# Side-chain recognition between a minibinder and an RNA methyltransferase

The target was an RNA methyltransferase from the Bacteroidota/Chlorobiota group, or possibly one domain of it.

Target sequence: MRKLTYDEIKSLRLSETEALVTQRNPISVLCDNIRSIFNVGAIFRTSDAILAEKIWLTGYTPYPPRKEIEKVALGATRTVHWEYVKNPIEVIDKLKSFGVKIAVLEQTNKRNTIWDVKTDDFPICLVLGNEISGVAEGIIRQADLSYEIPMFGFKQSLNVSVAFGIAAYSLLRKLKDDG

Starting binder sequence: SKKTRKIYAVISNEDGVVGSSGFLVEDPIVMSTDALDYNEIYTVMLIEAETDEDGNSTILGIKEFEIVLKQ

Predicted complex (target, then binder):
């Protein structure tokens, strides 16, 4: 067992041009008023890793070009498709018209977890909420389903970019198991 | 093998990308102007690509034009 070298790892990755036009997974991301520009950068980086279909940046969420985003995203703003739309409801209406299910990453009375992902949940848009207030109530009312991340310790929640990484790979795992 | 064609739109200025249409693009392509400033010049790049059943994509062509948003 040995560590792969930098060049060996690089040879396993898409080029920037390839990444821009490659077939992507049926997983979109909606950022509902994410406050931290560094969390936005991290969300881009994870979205690149999972070949997310598109990032929707909404409301007061910071959007490129911003040096702080670019430093964390490390080029993912050029490889992941994204769009800024001020009103998230316009995005939700558009996605629903394409048959995309809206899933909030939030603790709700439904108590569905990231372990409960079903084949019929795809294509999906995962909504990430404000670091303080969570996903807006207007969006929760429009959502088709919810996922929470099971928590077993003292803390009630995770950083939104960490929570997204866990949820994104749970979704990706389901797609890979189905294929 | 069976291949599909898609057109992607990328909007940019001198500072970088300011929006991209992605895979959920219908014909015609519809994108928000919420990130755009009035009286600024943006480049729109239309990329036609062909994707095979394995997800491998080839760029077929690129067209560019400029837009300015006027009040």
């Amino acid at each position: 067992m040995r560590k792969l070298t930098y060049d060996e790892i690089k040879s396993l990755r898409l080029s920037e041009t390839e990444a821009l036009v490659t077939q992507r997974n049926p997983i979109s991301v909606l950022c509902d008023n994410i406050r931290s520009i560094f969390n936005v950068g991290a969300i881009f980086r994870t979205s690149d890793a999972i070949l997310a279909e598109k990032i929707w940046l909404t409301g007061y969420t910071p959007y490129p070009p911003r040096k702080e985003i670019e430093k964390v995203a490390l080029g993912a703003t050029r490889t992941v498709h994204w769009e800024y739309v001020k009103n998230p409801i316009e995005v939700i209406d558009k996605l629903k018209s394409f048959g995309v299910k809206i899933a909030v990453l939030e603790q709700t009375n439904k108590r569905n977890t990231i372990w409960d992902v079903k084949t019929d949940d795809f294509p999906i848009c995962l909504v990430l909420g404000n670091e303080i207030s969570g996903v807006a109530e207007g969006i929760i009312r429009q959502a088709d389903l919810s996922y929470e991340i099971p928590m077993f310790g003292f803390k009630q929640s995770l950083n939104v970019s960490v929570a997204f990484g866990i949820a994104a790979y749970s979704l990706l795992r389901k797609l890979k198991d189905d294929g | 093998s069976k291949k599909t064609r898609k057109i992607y739109a990328v909007i940019s200025n001198e500072d970088g990308v300011v929006g991209s249409s992605g895979f959920l693009v219908e014909d015609p392509i519809v994108m928000s102007t919420d990130a755009l400033d009035y009286n600024e010049i943006y480049t729109v790049m239309l990329i036609e690509a062909e994707t095979d059943e394995d997800g491998n994509s080839t760029i077929l062509g690129i067209k560019e034009f400029e837009i300015v948003l006027k009040q």

Every structure and binding outcome described here was computed rather than measured.

## The periphery and the loop beside target residues 83–86

The first candidate carried the binder mutations Val25Ala + Met45Lys and was computed to be favorable. Neither position 25, in a loop, nor position 45, on strand 3, made a lasting contact with the target before or after, so the contacts did not explain the gain. Both mutations were carried forward into the baseline, the best design up to that point.

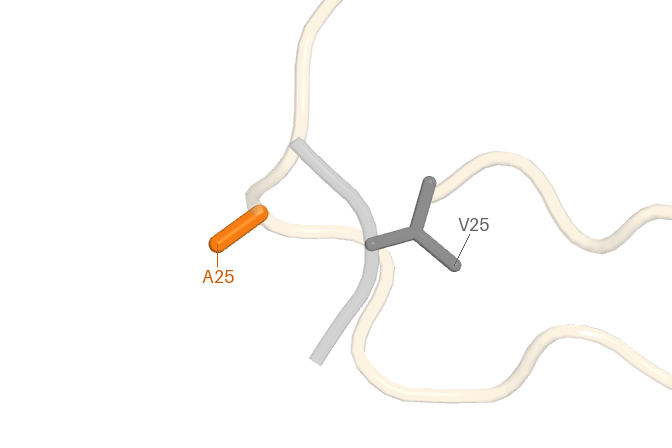
Val25Ala, with the old binder laid onto the new pose, the old side chain in gray and the new in orange; target residues, blue in close-ups, were too distant to be drawn. Only one of the repeated predictions is pictured each time, with dashes for its possible hydrogen bonds; the text goes by what most predictions agree on, which may be fewer bonds.

Met31Leu + Asp34Pro was predicted to impair binding severely. In the baseline, binder Met31 rested against target Glu83, while binder Asp34 lay against target Tyr84 and hydrogen-bonded to the backbone of Lys86. The candidate could not be placed reliably on the target. Proline lacks a hydrogen-bonding side chain and restricts the backbone, which may have disrupted the loop, but its effect could not be separated from that of the leucine.

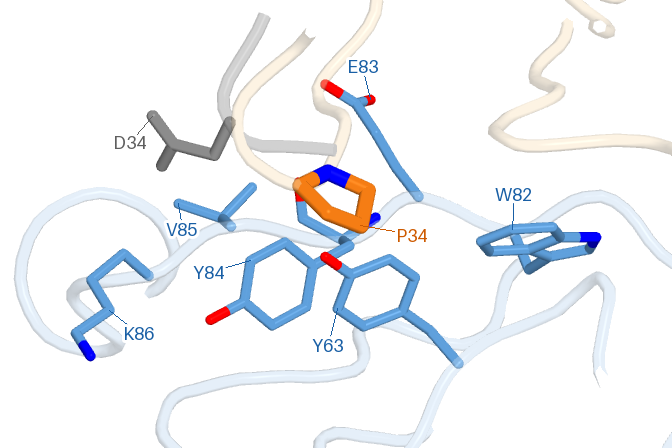
Asp34Pro, laid onto the earlier design's pose, beside target Tyr84, Val85 and Lys86.

## Strand 2 and the loop that follows it

With Val17Pro + Val18Phe + Gly22Val, all on strand 2, the binder was predicted to bind more weakly. Binder Val17 had leaned on target Trp82, whereas the proline met Thr77 and Arg78. Binder Phe18 kept the contact with target Pro65, and Val22 lost the glycine's marginal contact with target His81. Several hydrogen bonds elsewhere also rearranged. Proline generally suits strands poorly and may have drawn this one away from the tryptophan, though it was not tested alone.

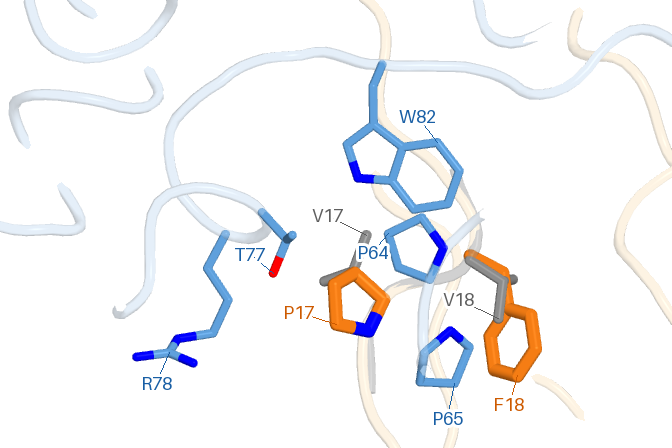
Val17Pro + Val18Phe near target Pro65, Thr77, Arg78 and Trp82.

The loop mutation Met31Gln was predicted to stabilize the complex and joined the baseline. Like methionine, glutamine lay against target Glu83, and the changes in contact appeared elsewhere. Binder Tyr8 gained a hydrogen bond to the backbone of target Val21, binder Val10 reached target Leu20, and the side chain of binder Ser21 bonded to target Lys54. Hydrogen bonds from the binder backbone to target Lys54 and Lys94 were lost. The benefit may therefore have reflected a shift in how the whole binder sat.

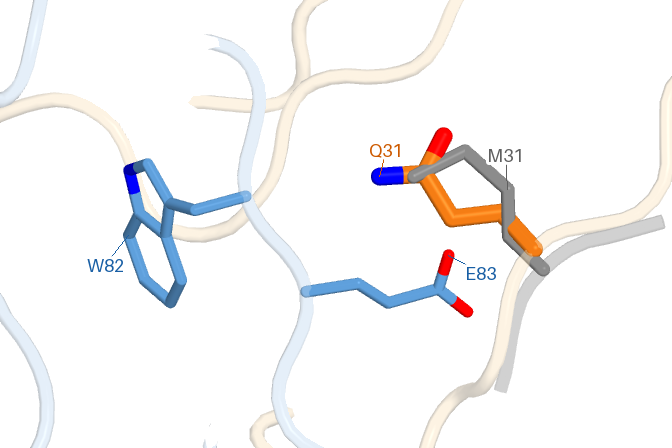
Met31Gln beside target Trp82 and Glu83.

Asp34Glu + Thr51Leu was computed to be strongly unfavorable. Binder Glu34 kept the aspartate's contacts with target Tyr84, Val85 and Lys86, but brought its negative charge close to target Glu90. On strand 3, binder Leu51 settled against target Gln23, which threonine had only grazed, and binder Lys6 gained a salt bridge to target Glu53. Repulsion of the longer acid may have outweighed these additions, although the leucine could also have been responsible.

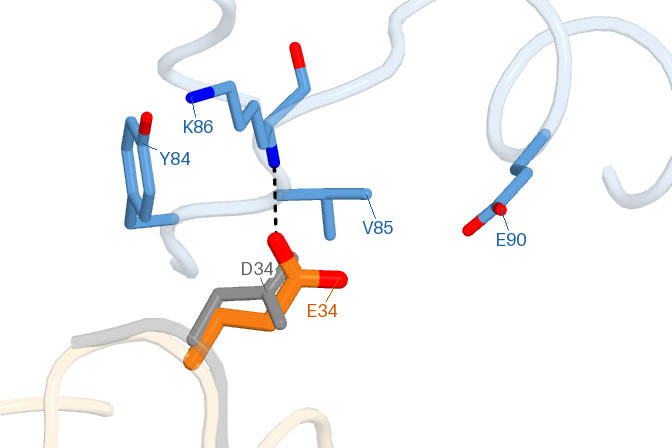
Asp34Glu with target Tyr84, Val85, Lys86 and Glu90.

## The binder's amino terminus and the contacts around target His81

Ser1Asp made the design far less likely to bind, by the model. Binder Ser1 had no persistent contact with the target, and the candidate yielded no dependable bound structure. The contacts offered no reason for so large an effect.

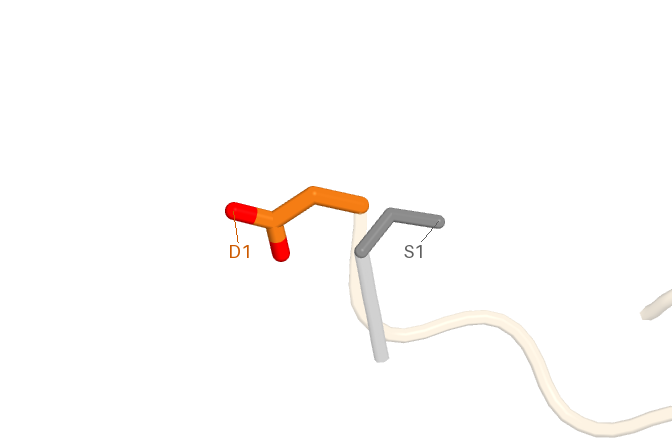
Ser1Asp, laid onto the earlier design's pose, with no target residue near enough to be drawn.

Tyr8Phe + Ser20Ala + Asp34Asn was predicted to destabilize the complex greatly, and its placement on the target was uncertain. In the baseline, binder Tyr8 on strand 1 had hydrogen-bonded to the backbone of target Val21, and binder Ser20 on strand 2 to target His81. Phenylalanine and alanine removed both hydroxyl groups, while asparagine neutralized the side chain that bonded to the backbone of target Lys86. Altering these polar anchors together plausibly caused the loss, but their separate shares were unknown.

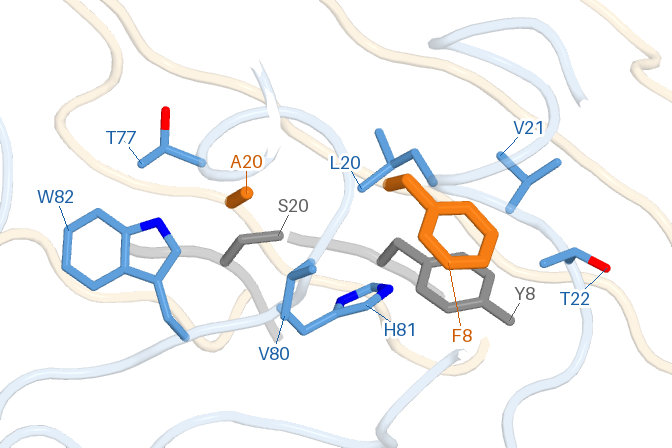
Tyr8Phe + Ser20Ala near target Val21, His81 and Trp82.

The combination Ser1Asp + Thr4Ile + Gln31Met was predicted to bind more tightly and became the baseline. Binder positions 1 and 4 formed no stable contact with the target before or after. The restored Met31 lay against target Glu83 as glutamine had, while binder Ser21 lost a hydrogen bond to that glutamate and binder Ser32 stopped packing against it. None of this accounted for the gain. Ser1Asp alone had been computed to be very unfavorable, and Gln31Met undid an earlier improvement, so the effects of these mutations appeared to depend on the surrounding sequence.

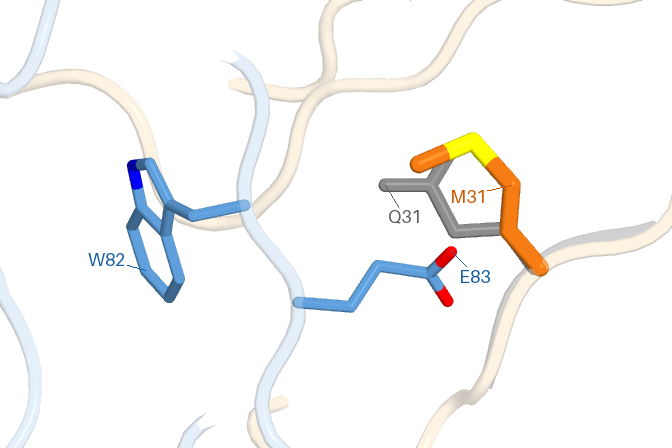
Gln31Met next to target Trp82 and Glu83.

## The nonpolar contacts at target Pro65 and Leu20

Asp15Glu left predicted binding essentially unchanged and was not kept. Either acid in this binder loop rested against target Pro65, suggesting that the site had room for an extra methylene group but gained nothing from it.

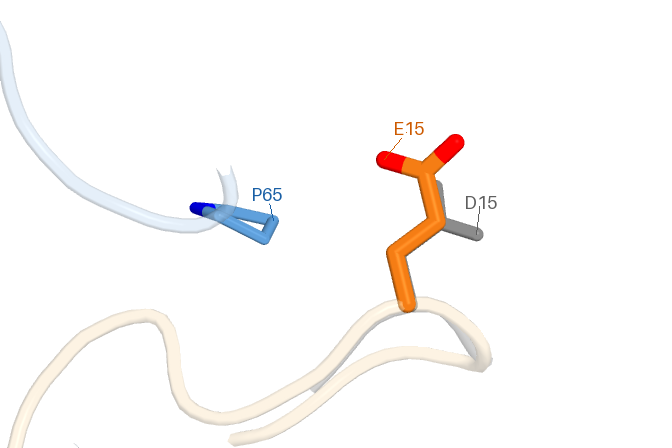
Asp15Glu beside target Pro65.

On strand 3, Ile47Phe was predicted to impair binding sharply. Isoleucine had only brushed target Leu20 and Val21, whereas the aromatic ring pressed against Leu20. Farther away, binder Ser21 lost its side-chain hydrogen bond to target Lys54, and binder Ser32 lost its bond to the backbone of target Tyr84. The binder backbone bonded to the lysine instead, and binder Leu24 met target Trp56. The bulkier residue seemed to buy a local contact at the cost of displacing the rest of the interface.

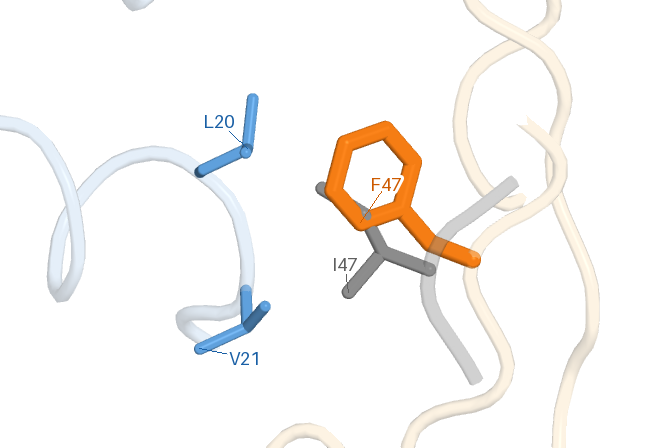
Ile47Phe facing target Leu20 and Val21.

## The site at target Lys54 and its flanking surfaces

Ser21Asp + Ile47Leu + Thr51Ala was computed to be unfavorable. On strand 2, binder Asp21 replaced the serine's hydrogen bond to target Lys54 with a salt bridge and closer packing, but it also approached the like charge of target Glu83. Binder Leu47 lay against target Leu20, and Ala51 gave up the threonine's faint contacts. Repulsion or crowding may have offset the salt bridge, although the two strand 3 mutations could have contributed.

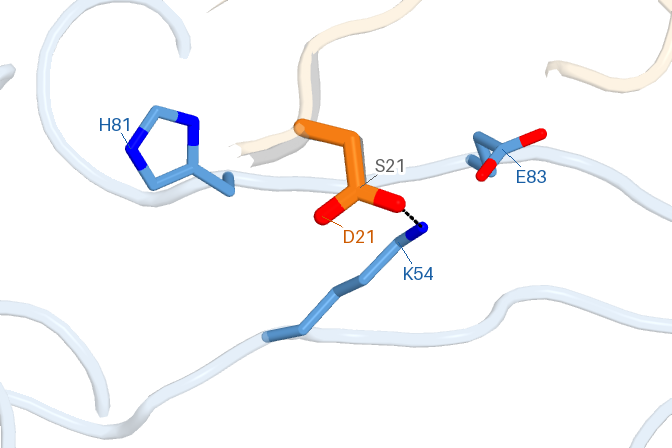
Ser21Asp among target Lys54, His81 and Glu83.

A candidate with Ser21Thr alone was predicted to bind more weakly. Threonine preserved the hydrogen bond to target Lys54 and added packing against it, while neighboring binder Ser20 ceased to pack against target His81. Since the hydroxyl remained, the added methyl group was the likely cause, perhaps by nudging the strand out of position.

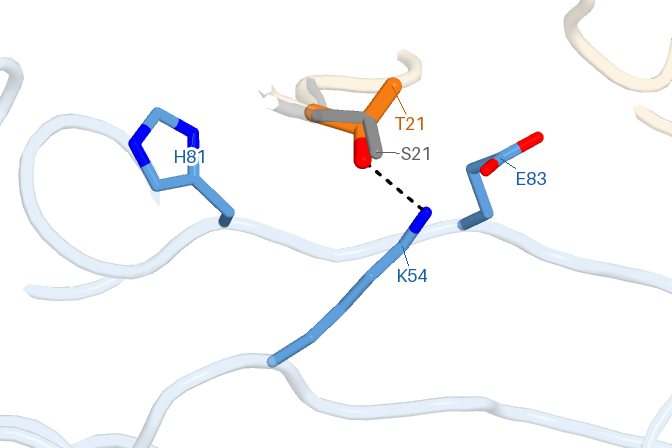
Ser21Thr with target Lys54, His81 and Glu83.

By the model, Asp34Glu + Ala35Gly + Ile47Phe was much less likely to bind, and no reliable complex emerged. Glycine removed the methyl group that binder Ala35 had placed against target Tyr63 and Tyr84, and it may have loosened the loop that held binder Asp34 against target Tyr84, Val85 and Lys86. However, Ile47Phe had already caused a large predicted loss on its own, so the result said little about either loop mutation.

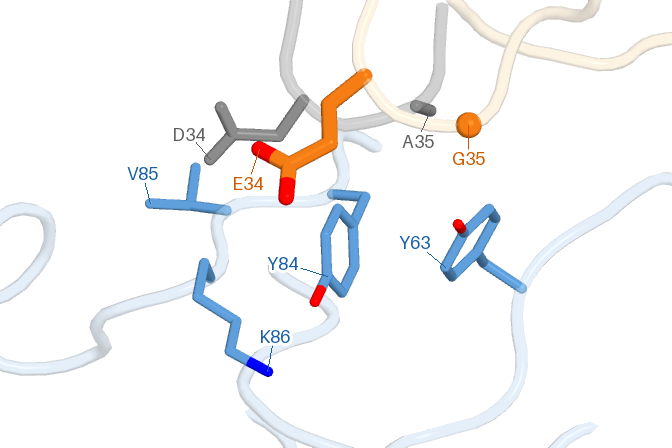
Asp34Glu + Ala35Gly near target Tyr63, Tyr84, Val85 and Lys86.

Val17Tyr + Gly22His + Ile59Tyr was predicted to destabilize the complex severely. Binder Tyr17 kept the valine's contact with target Arg78 but lost Trp82, and binder Val18 parted from target Pro65. Binder His22 settled against target Glu53 and His81. On strand 4, binder Tyr59 stayed on target Val21 and added a hydrogen bond to the backbone of Thr17. The larger side chains may have unseated strand 2 despite these new contacts. Val17Pro had also lost the tryptophan, although neither mutation at position 17 was isolated.

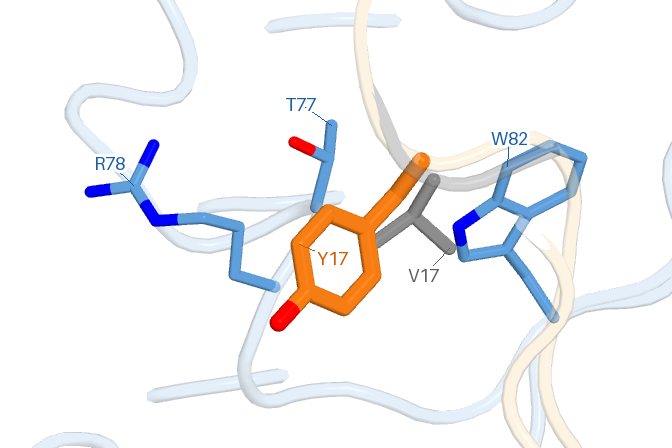
Val17Tyr beside target Thr77, Arg78 and Trp82.

Ser21Gln was computed to be highly unfavorable. Glutamine still hydrogen-bonded to target Lys54 and also packed against it, so no lost contact explained the size of the effect. Aspartate, threonine and glutamine had all added bulk against this lysine without improving the prediction, which suggested a site best suited to a very small polar residue.

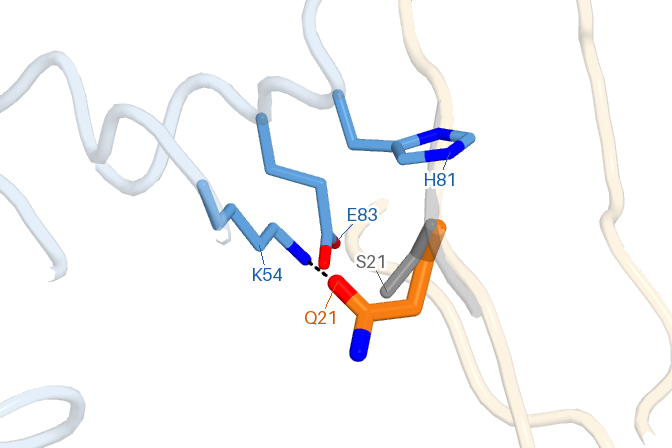
Ser21Gln near target Lys54, His81 and Glu83.

## The interface as a whole

The best design overall carried Ser1Asp + Thr4Ile + Val25Ala + Met45Lys, with position 31 returned to its original methionine. It was predicted to bind much more tightly than the starting binder, and its interface was modelled with confidence. None of the four mutated residues held a lasting contact with the target, so their influence was presumably indirect.

Final binder sequence: DKKIRKIYAVISNEDGVVGSSGFLAEDPIVMSTDALDYNEIYTVKLIEAETDEDGNSTILGIKEFEIVLKQ

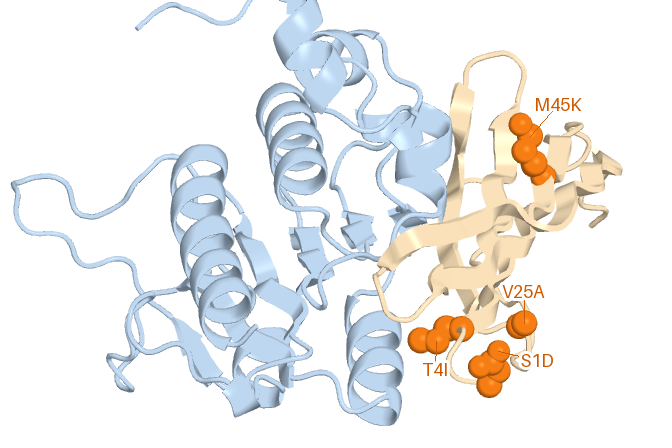
The final complex, with the target in pale blue, the binder in pale orange and the side chains that differed from the start as orange spheres.

The predictions favored a binder that paired strand 2 with the target backbone at Trp82 and presented small hydroxyl side chains there: Ser20 for target His81 and Ser21 for target Lys54. Beside them, the compact nonpolar Val17 covered target Arg78 and Trp82, while binder Val18 and either acid at position 15 met target Pro65. Target Val21 was surrounded by binder Tyr8, Ala49, Ser57 and Ile59, with the tyrosine and serine also bonding to its backbone. In the binder loop, methionine or glutamine at position 31 lay against target Glu83, and Ser32 bonded to target Glu83 and Tyr84. The short acid at binder position 34 reached the backbone of target Lys86, and binder Ala35 fitted against target Tyr63 and Tyr84.

The clearest things to avoid, by the predictions, were larger replacements for binder Ser21 and phenylalanine at position 47. Combined mutations argued more tentatively against replacing binder Val17 or Asp34, removing the hydroxyls of Tyr8 and Ser20, or bringing acids close to target Glu83 and Glu90. Overall, the predictions favored preserving the fit of the existing side chains over enlarging them to gain contact.